# Shaping a minibinder for the OB-fold of a Vgr protein

The target is a Gp5/type VI secretion system Vgr OB-fold domain-containing protein from Pseudomonadota, represented by this sequence: MNSPNAMPGVASAIVKERNGKGQIKVEFPWLDESLRSDWISVASAMAGKGRGLCVMPEIDDEVLVAFNHGHFDKPVVIGALWNGVDAPPHSDPRERIFRSVNGHAIRMIDSTPGSGDFGCLVIEDAHGNMITLSNGKISISATAVLEIEAPFVTINGRPVQIVDAPI

The starting binder has 66 residues: MSKIKKFLNELSKLLKKGELSEEDFSYFLIYLSIYEQNKEWYERNGVSEEEYVKQAKEEYERRKSQ

A model of the two together, with the target as the first chain:
């Protein structure tokens, strides 16, 4: 009996190039030479015609590459890895976070279930502007200016009208 | 030097001469890197570097014939 012919493992690699087509090129650190792959597609949630989660790895990120056995000629990047140098944005398993390079974030913070408090949802940028949905409160906080602009604005069903300048 | 590294270095020379496409080189680079990063598993299951390189070449030829 021969060994399994399938490639049961994957290989990690380092991102070296990106294009505007959802593809990257990688190198493998186990080689002393800078030997670079061809363009490899990156798997992403809901990827399709003009849609999906478009979140490409950064240059020098560590990614996992696998072959798609149904299409033997095309490898695929299946994910990115944190490592001893590139730490995740935090370690608390009760906070689910999507954070960009500059620190803009969407955070879902789960409180302990037995407290009756379910935590909050936060949308924030790196400048301190934020929107928080919590128990009994939605808070919108801007560091300088909050603009609300529409042909009609209502608060509790009442129109907000343009008036003379406030005092 | 491992047999895989030696083979990849030879392929790299062919790539630089234009005698091997970037796509074909990339295939071998990725395919053979899987072995190196999972070497203990392959050795435990009786798959040598030489056999794995042979498998990579055979699969390559199969793909080229399609």

The site is largely hydrophobic. Target Trp30, Leu31 and Leu35 form one flank, Phe28, Val65 and Phe67 the middle, and loops carrying Phe72 and Val10 complete it. The binder lays its second helix across this surface, supported by the first and third. All structures and binding effects here, however plausible, are computed rather than measured.

Each step swaps binder residues and is compared with the current lead, the best design so far.

## The middle of helix 2

Phenylalanine 25 to tyrosine, glutamate 59 to isoleucine and arginine 62 to methionine come first. Phe25 rests on target Leu35, Glu59 grazes target Phe72, and Arg62 has no lasting contact. What happens to binding strength?

It is predicted to decrease. Tyr25 still meets Leu35, but neither helix 3 replacement engages the target, and binder Glu22 loses its salt bridge to target Lys25. No single swap can be blamed.

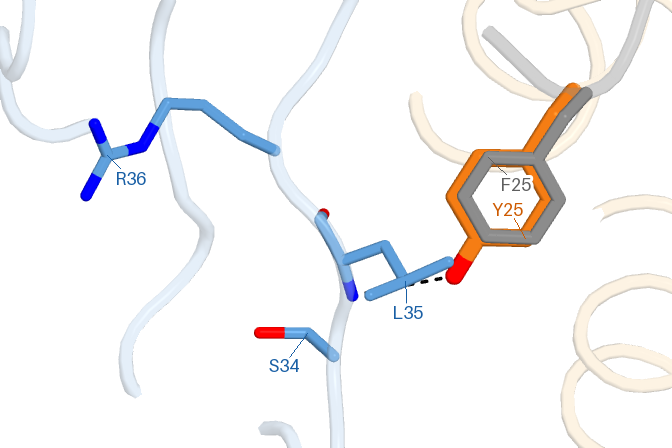
Phenylalanine 25 to tyrosine, with the old side chain gray, the new one orange, and target Ser34, Leu35 and Arg36 blue. Each close-up shows one of several predicted models, with close polar atoms joined by dashes; some don't hold up in repeat predictions, and the text doesn't count them.

Binder Ser26 hydrogen-bonds to the backbone of target Asp38, while Ser33 touches target Phe28 and bonds to Trp30. Would serine 26 to glutamine plus serine 33 to methionine make a stronger or weaker candidate?

Far weaker, the prediction suggests, with no reliable bound arrangement. These small polar residues may occupy spaces too tight for longer chains.

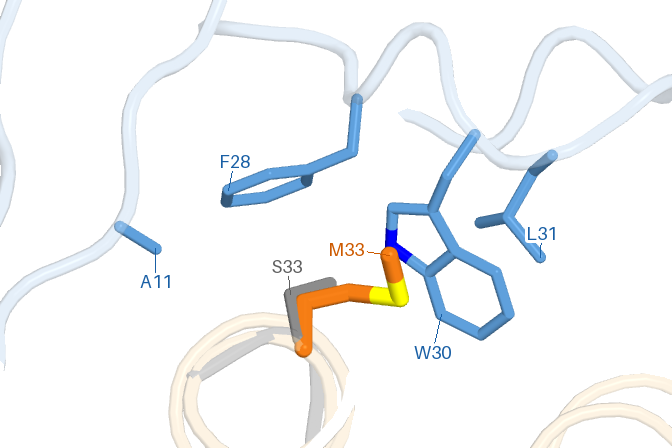
Serine 33 to methionine, overlaid on the earlier pose beside target Phe28, Trp30 and Leu31.

Binder Tyr27 leans on target Phe67. Is complex formation favoured or disfavoured by tyrosine 27 to asparagine?

Favoured, in the model, and this becomes the current lead. Asn27 touches target Phe67, Phe72 and Pro75 and hydrogen-bonds to the Phe72 backbone. Binder Phe28 also reaches Phe72, suggesting that removing the bulky ring lets this loop settle closer.

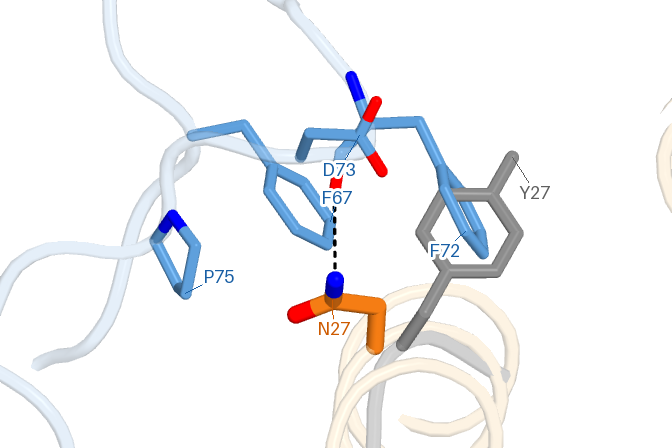
Tyrosine 27 to asparagine among target Phe67, Phe72 and Pro75.

Binder Leu32 has no steady partner on the target. Is leucine 32 to alanine expected to increase affinity?

No; little change is expected, so leucine stays. Ala32 only brushes target Trp30, and new contacts from binder Trp41 and Tyr42 to target Pro8 bring no evident benefit.

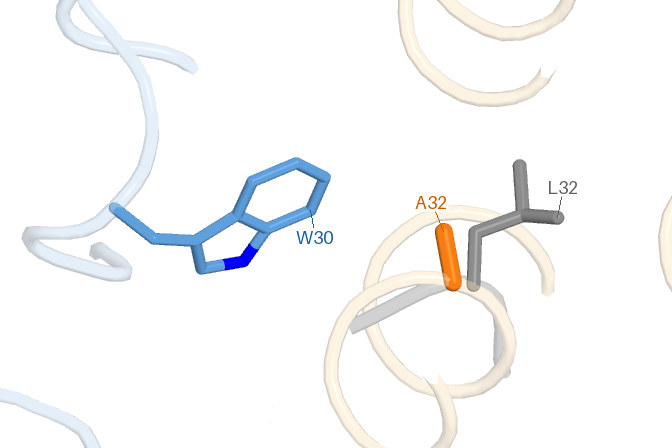
Leucine 32 to alanine near target Trp30.

Serine 26 to asparagine and phenylalanine 28 to tyrosine alter the binder's partners for target Asp38 and Phe72, respectively. Which way does affinity move?

Sharply downward, by prediction, and the binder cannot be placed with confidence. Crowding at position 26 is again plausible, although the added hydroxyl at 28 could contribute.

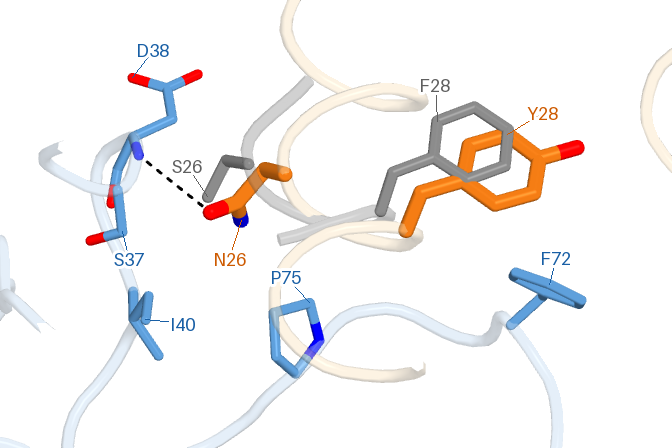
Serine 26 to asparagine and phenylalanine 28 to tyrosine, with target Ser37, Asp38 and Phe72.

## Target Trp30 and the central strands

Binder Glu36 lies against target Trp30. True or false: glutamate 36 to glutamine leaves binding about equal?

True, as modelled, and the current lead stands. Gln36 keeps the contact, so the ring probably cares more about the side chain's shape than its charge.

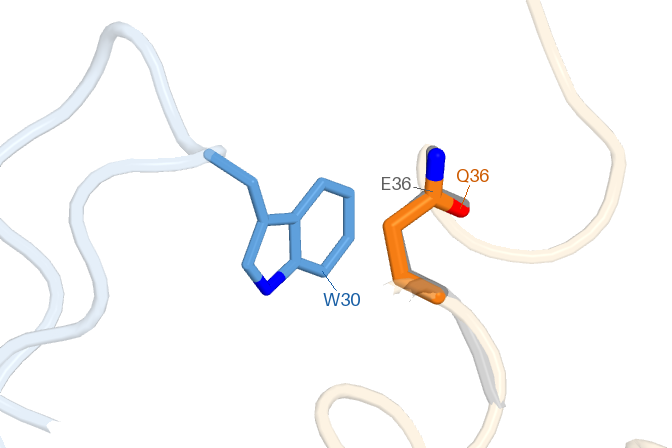
Glutamate 36 to glutamine beside target Trp30.

Binder Asp24 sits near the similarly charged target Asp73, and Ile30 nestles among target Phe28, Ile40, Val65, Phe67 and Pro75. How do aspartate 24 to serine and isoleucine 30 to leucine affect binding?

Predicted strength is essentially unaffected, and neither is kept. Ser24 removes the like-charge pairing, while Leu30 holds every partner except Ile40. Both effects may be small, or they may cancel.

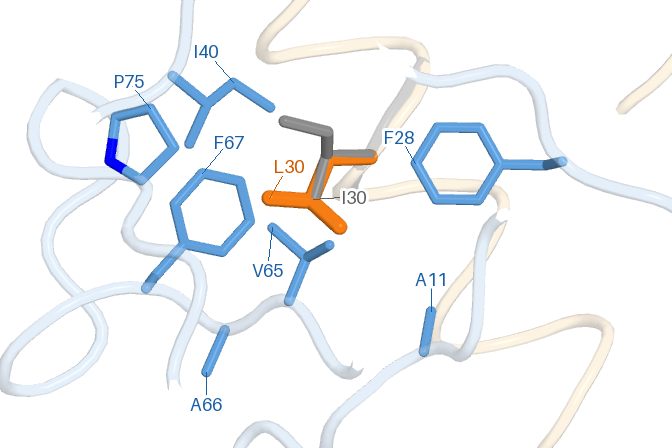
Isoleucine 30 to leucine amid target Phe28, Ile40, Val65, Phe67 and Pro75.

Binder Ile4 and Glu36 both touch target Trp30, and Tyr42 bonds to the backbone of target Met7. Would isoleucine 4 to phenylalanine, glutamate 36 to tyrosine and tyrosine 42 to phenylalanine give a stronger or weaker binder?

Much weaker, it seems from the prediction, which yields no trustworthy complex. Two new rings may crowd Trp30, and Phe42 lacks the hydroxyl for that backbone bond.

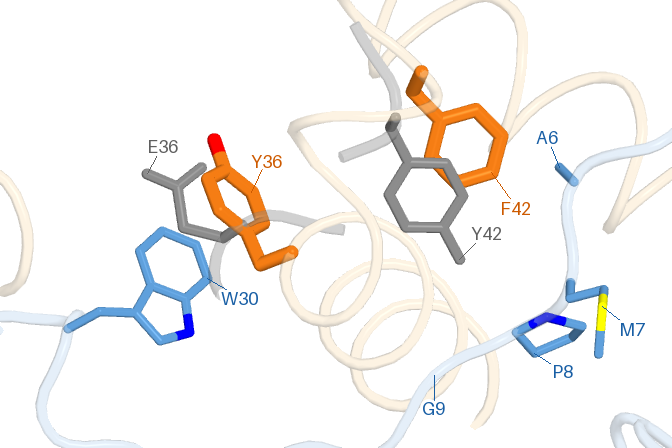
Tyrosine 42 to phenylalanine and glutamate 36 to tyrosine, overlaid on the earlier pose with target Met7, Pro8 and Trp30.

## The edge along target Leu35 to Asp38

Binder Glu22 lies against another acid, target Asp38. Does glutamate 22 to arginine favour or disfavour the complex?

Neither; computed binding is about the same, and glutamate stays. Arg22 bonds to the backbone of target Arg36 but approaches positive Lys25 on the target, apparently trading one repulsion for another.

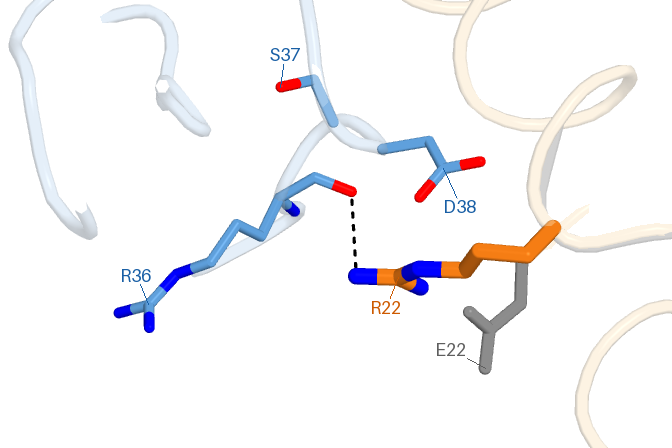
Glutamate 22 to arginine beside target Arg36, Ser37 and Asp38.

Binder Phe25 and Phe28 touch target Leu35 and Phe72, respectively, while Val47, in a loop, lacks a steady contact. Should phenylalanine 25 to tyrosine, phenylalanine 28 to methionine and valine 47 to isoleucine increase affinity?

No; a decrease is expected. Met28 keeps Phe72 and Ile47 reaches target Ala6, but Tyr25 only skims Leu35, and binder Ile4 and Leu8 leave target Trp30. Loosening this hydrophobic flank may outweigh the gains.

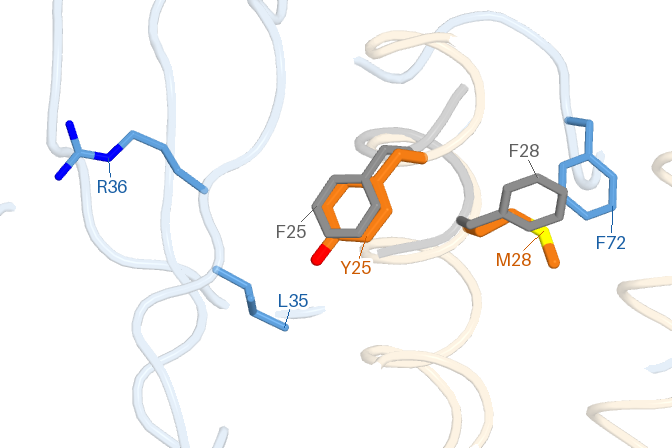
Phenylalanine 25 to tyrosine and phenylalanine 28 to methionine, with target Leu35, Arg36 and Phe72.

## Between target Phe67 and Phe72

Next come leucine 15 to tyrosine, asparagine 27 to methionine and glutamate 36 to glutamine. Leu15 is off the interface, Asn27 meets target Phe67, Phe72 and Pro75, and Glu36 meets target Trp30. Where does affinity go?

Upward, in the prediction, and all three enter the current lead. Met27 gives up the backbone bond and Pro75 but touches both phenylalanines, which plausibly suit its flexible, nonpolar chain. Tyr15 stays clear of the target and Gln36 retains Trp30. The step does not separate their contributions.

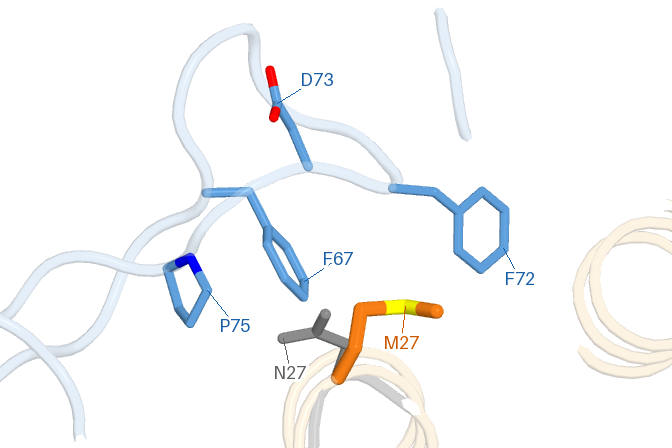
Asparagine 27 to methionine among target Phe67, Phe72 and Pro75.

Methionine 27 to alanine shortens the residue spanning those two target rings. True or false: the variant binds about equally?

False; it is predicted to bind worse. Ala27 retains Phe72 but loses Phe67, suggesting that this position needs enough length to reach both.

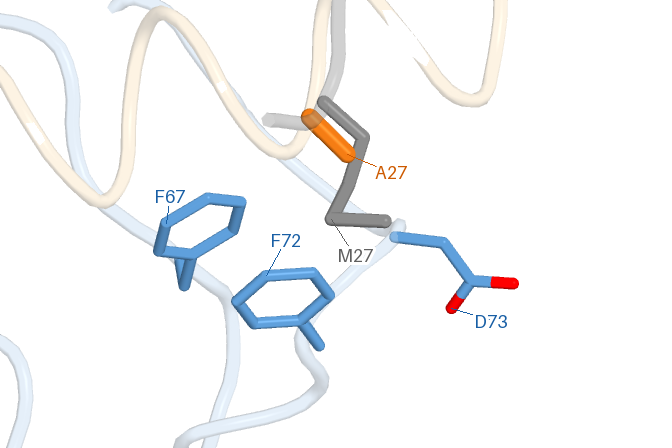
Methionine 27 to alanine beside target Phe67 and Phe72.

Binder Met27 and Phe28 share target Phe72, while Tyr42 grazes target Met7, Pro8 and Gly9. What is the impact of methionine 27 to phenylalanine, phenylalanine 28 to methionine and tyrosine 42 to tryptophan?

Modelled binding strength falls steeply. Phe27 touches only target Phe67, as the original tyrosine did, Met28 and Trp42 make no lasting contact, and binder Tyr31 loses Phe72. Letting go of that ring is a likely cause.

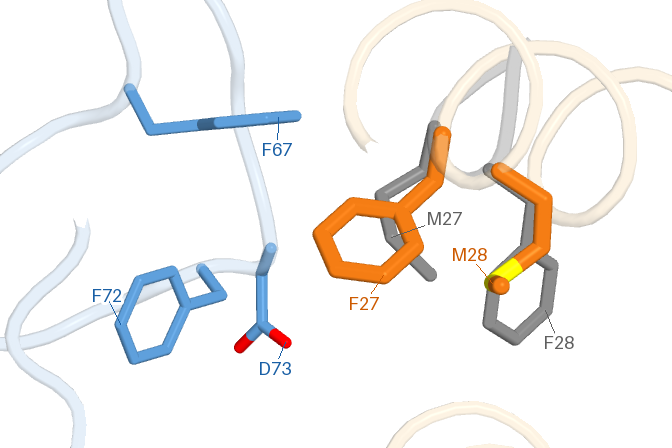
Methionine 27 to phenylalanine and phenylalanine 28 to methionine, near target Phe67 and Phe72.

## Helix 1 and the hydrophobic flank

Binder Leu8 covers target Trp30, Leu31 and Leu35; Leu29 meets target Phe28, Leu35 and Arg36; and Asn38 bonds to the backbone of target Val10. Would leucine 8 to asparagine, leucine 29 to isoleucine and asparagine 38 to histidine strengthen or weaken the candidate?

Weaken it, the model suggests. His38 preserves the bond, but Asn8 keeps only Leu31, and Ile29 touches target Phe28 and Leu31. Both lose Leu35, and a polar amide probably suits this oily patch poorly.

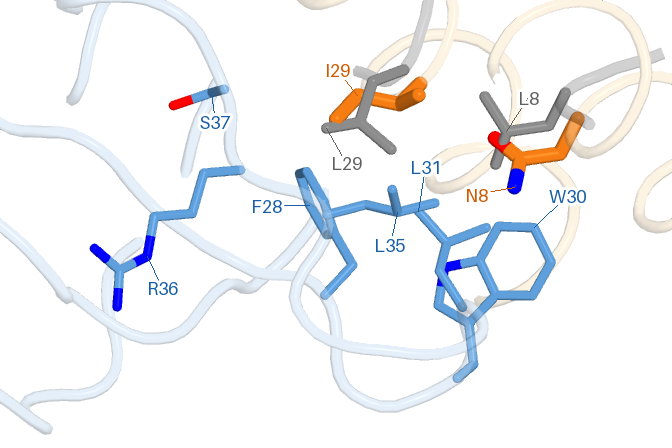
Leucine 29 to isoleucine and leucine 8 to asparagine, with target Phe28, Trp30, Leu31 and Leu35.

Binder Leu8 covers that flank, Ile30 sits on the central strands, and Val47 now brushes target Pro4. Do leucine 8 to alanine, isoleucine 30 to leucine and valine 47 to leucine favour complex formation?

It is predicted to be strongly disfavoured. Ala8 reaches only target Leu31 and Leu47 loses Pro4, while Leu30 exchanges target Ile40 for Ala66. Since Leu30 appeared tolerable earlier, suspicion falls more on the other swaps.

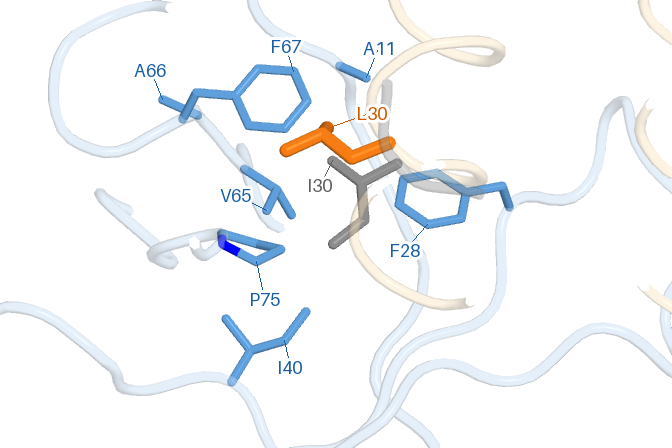
Isoleucine 30 to leucine among target Phe28, Ile40, Val65, Ala66 and Phe67.

## Helix 3 and the target's N-terminal stretch

Binder Tyr35 has no regular target contact, and Gln55 just reaches target Phe72. Are tyrosine 35 to tryptophan and glutamine 55 to alanine expected to raise affinity?

Yes, an increase is expected, and both join the current lead. Ala55 fits against target Pro4 and Phe72, binder Tyr31 gains target His71, and Tyr42 bonds to His71 and rests on target Met7. A small residue at 55 may allow a closer approach, though Trp35, still off the interface, could help indirectly.

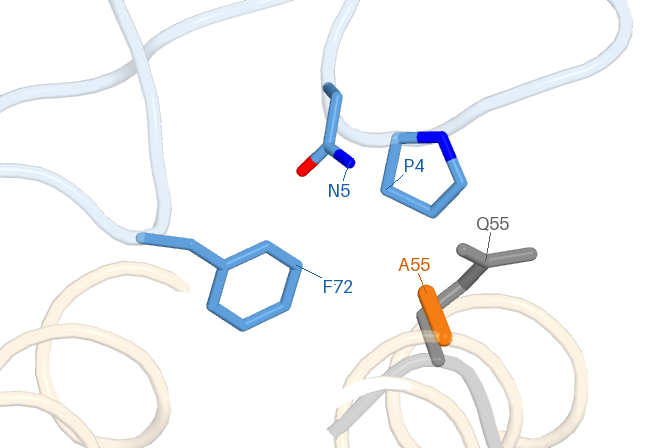
Glutamine 55 to alanine beside target Pro4, Asn5 and Phe72.

Binder Trp41 lies on target Met7 and Pro8, Ala55 on target Pro4 and Phe72, and Arg63 bonds to the Phe72 backbone. Which way does affinity move with tryptophan 41 to isoleucine, alanine 55 to tyrosine and arginine 63 to valine?

Far downward, as computed. Ile41 and Val63 disengage, Tyr55 touches target Ser3 and Phe72, and binder Tyr31 and Tyr42 lose target His71. The new ring may prop the surfaces apart while the shorter chains surrender their contacts.

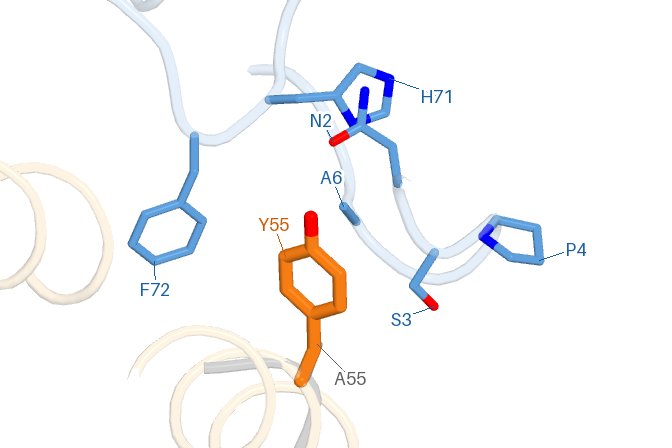
Alanine 55 to tyrosine near target Ser3, Pro4, His71 and Phe72.

## The whole interface

The best design overall carries Tyr15, Met27, Trp35, Gln36 and Ala55. Its interface is confidently modelled, and it is predicted to bind far better than the start.

Its sequence is: MSKIKKFLNELSKLYKKGELSEEDFSMFLIYLSIWQQNKEWYERNGVSEEEYVKAAKEEYERRKSQ

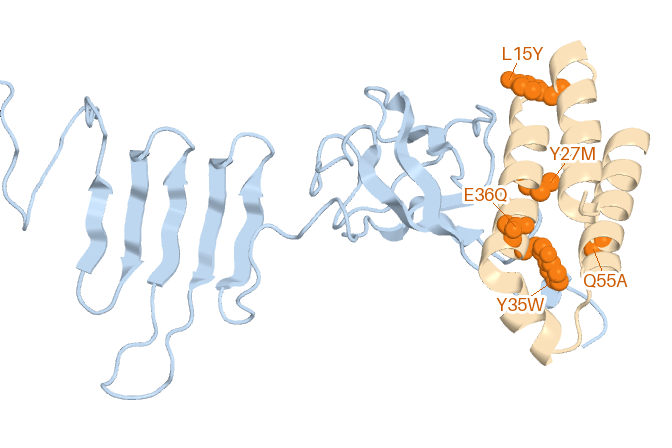
The final complex, with the target pale blue, the binder pale orange and side chains that differ from the start as orange spheres.

The predictions favour a continuous hydrophobic face on the binder: Ile4, Leu8, Phe25 and Leu29 along the target's Trp30 and Leu35 flank, and a branched aliphatic residue at 30 on the central strands. Position 27 does best with a medium-length, non-aromatic chain reaching both target Phe67 and Phe72, supported by binder Phe28 and Tyr31. The favoured designs also keep small hydrogen-bonding serines at 26 and 33, backbone bonds from Gln37 and Asn38, and Trp41 and Tyr42 beside the target's N-terminal stretch, with a small residue at 55 in the best.

They argue against alanine or an aromatic ring at 27. Less certainly, because those swaps came in groups, they also discourage shrinking Leu8, putting tyrosine at 25, or adding bulk at 26, 33 or 55. Charge changes at 22, 24 and 36 show little predicted effect, so this target appears mainly to reward a close fit around its aromatic side chains.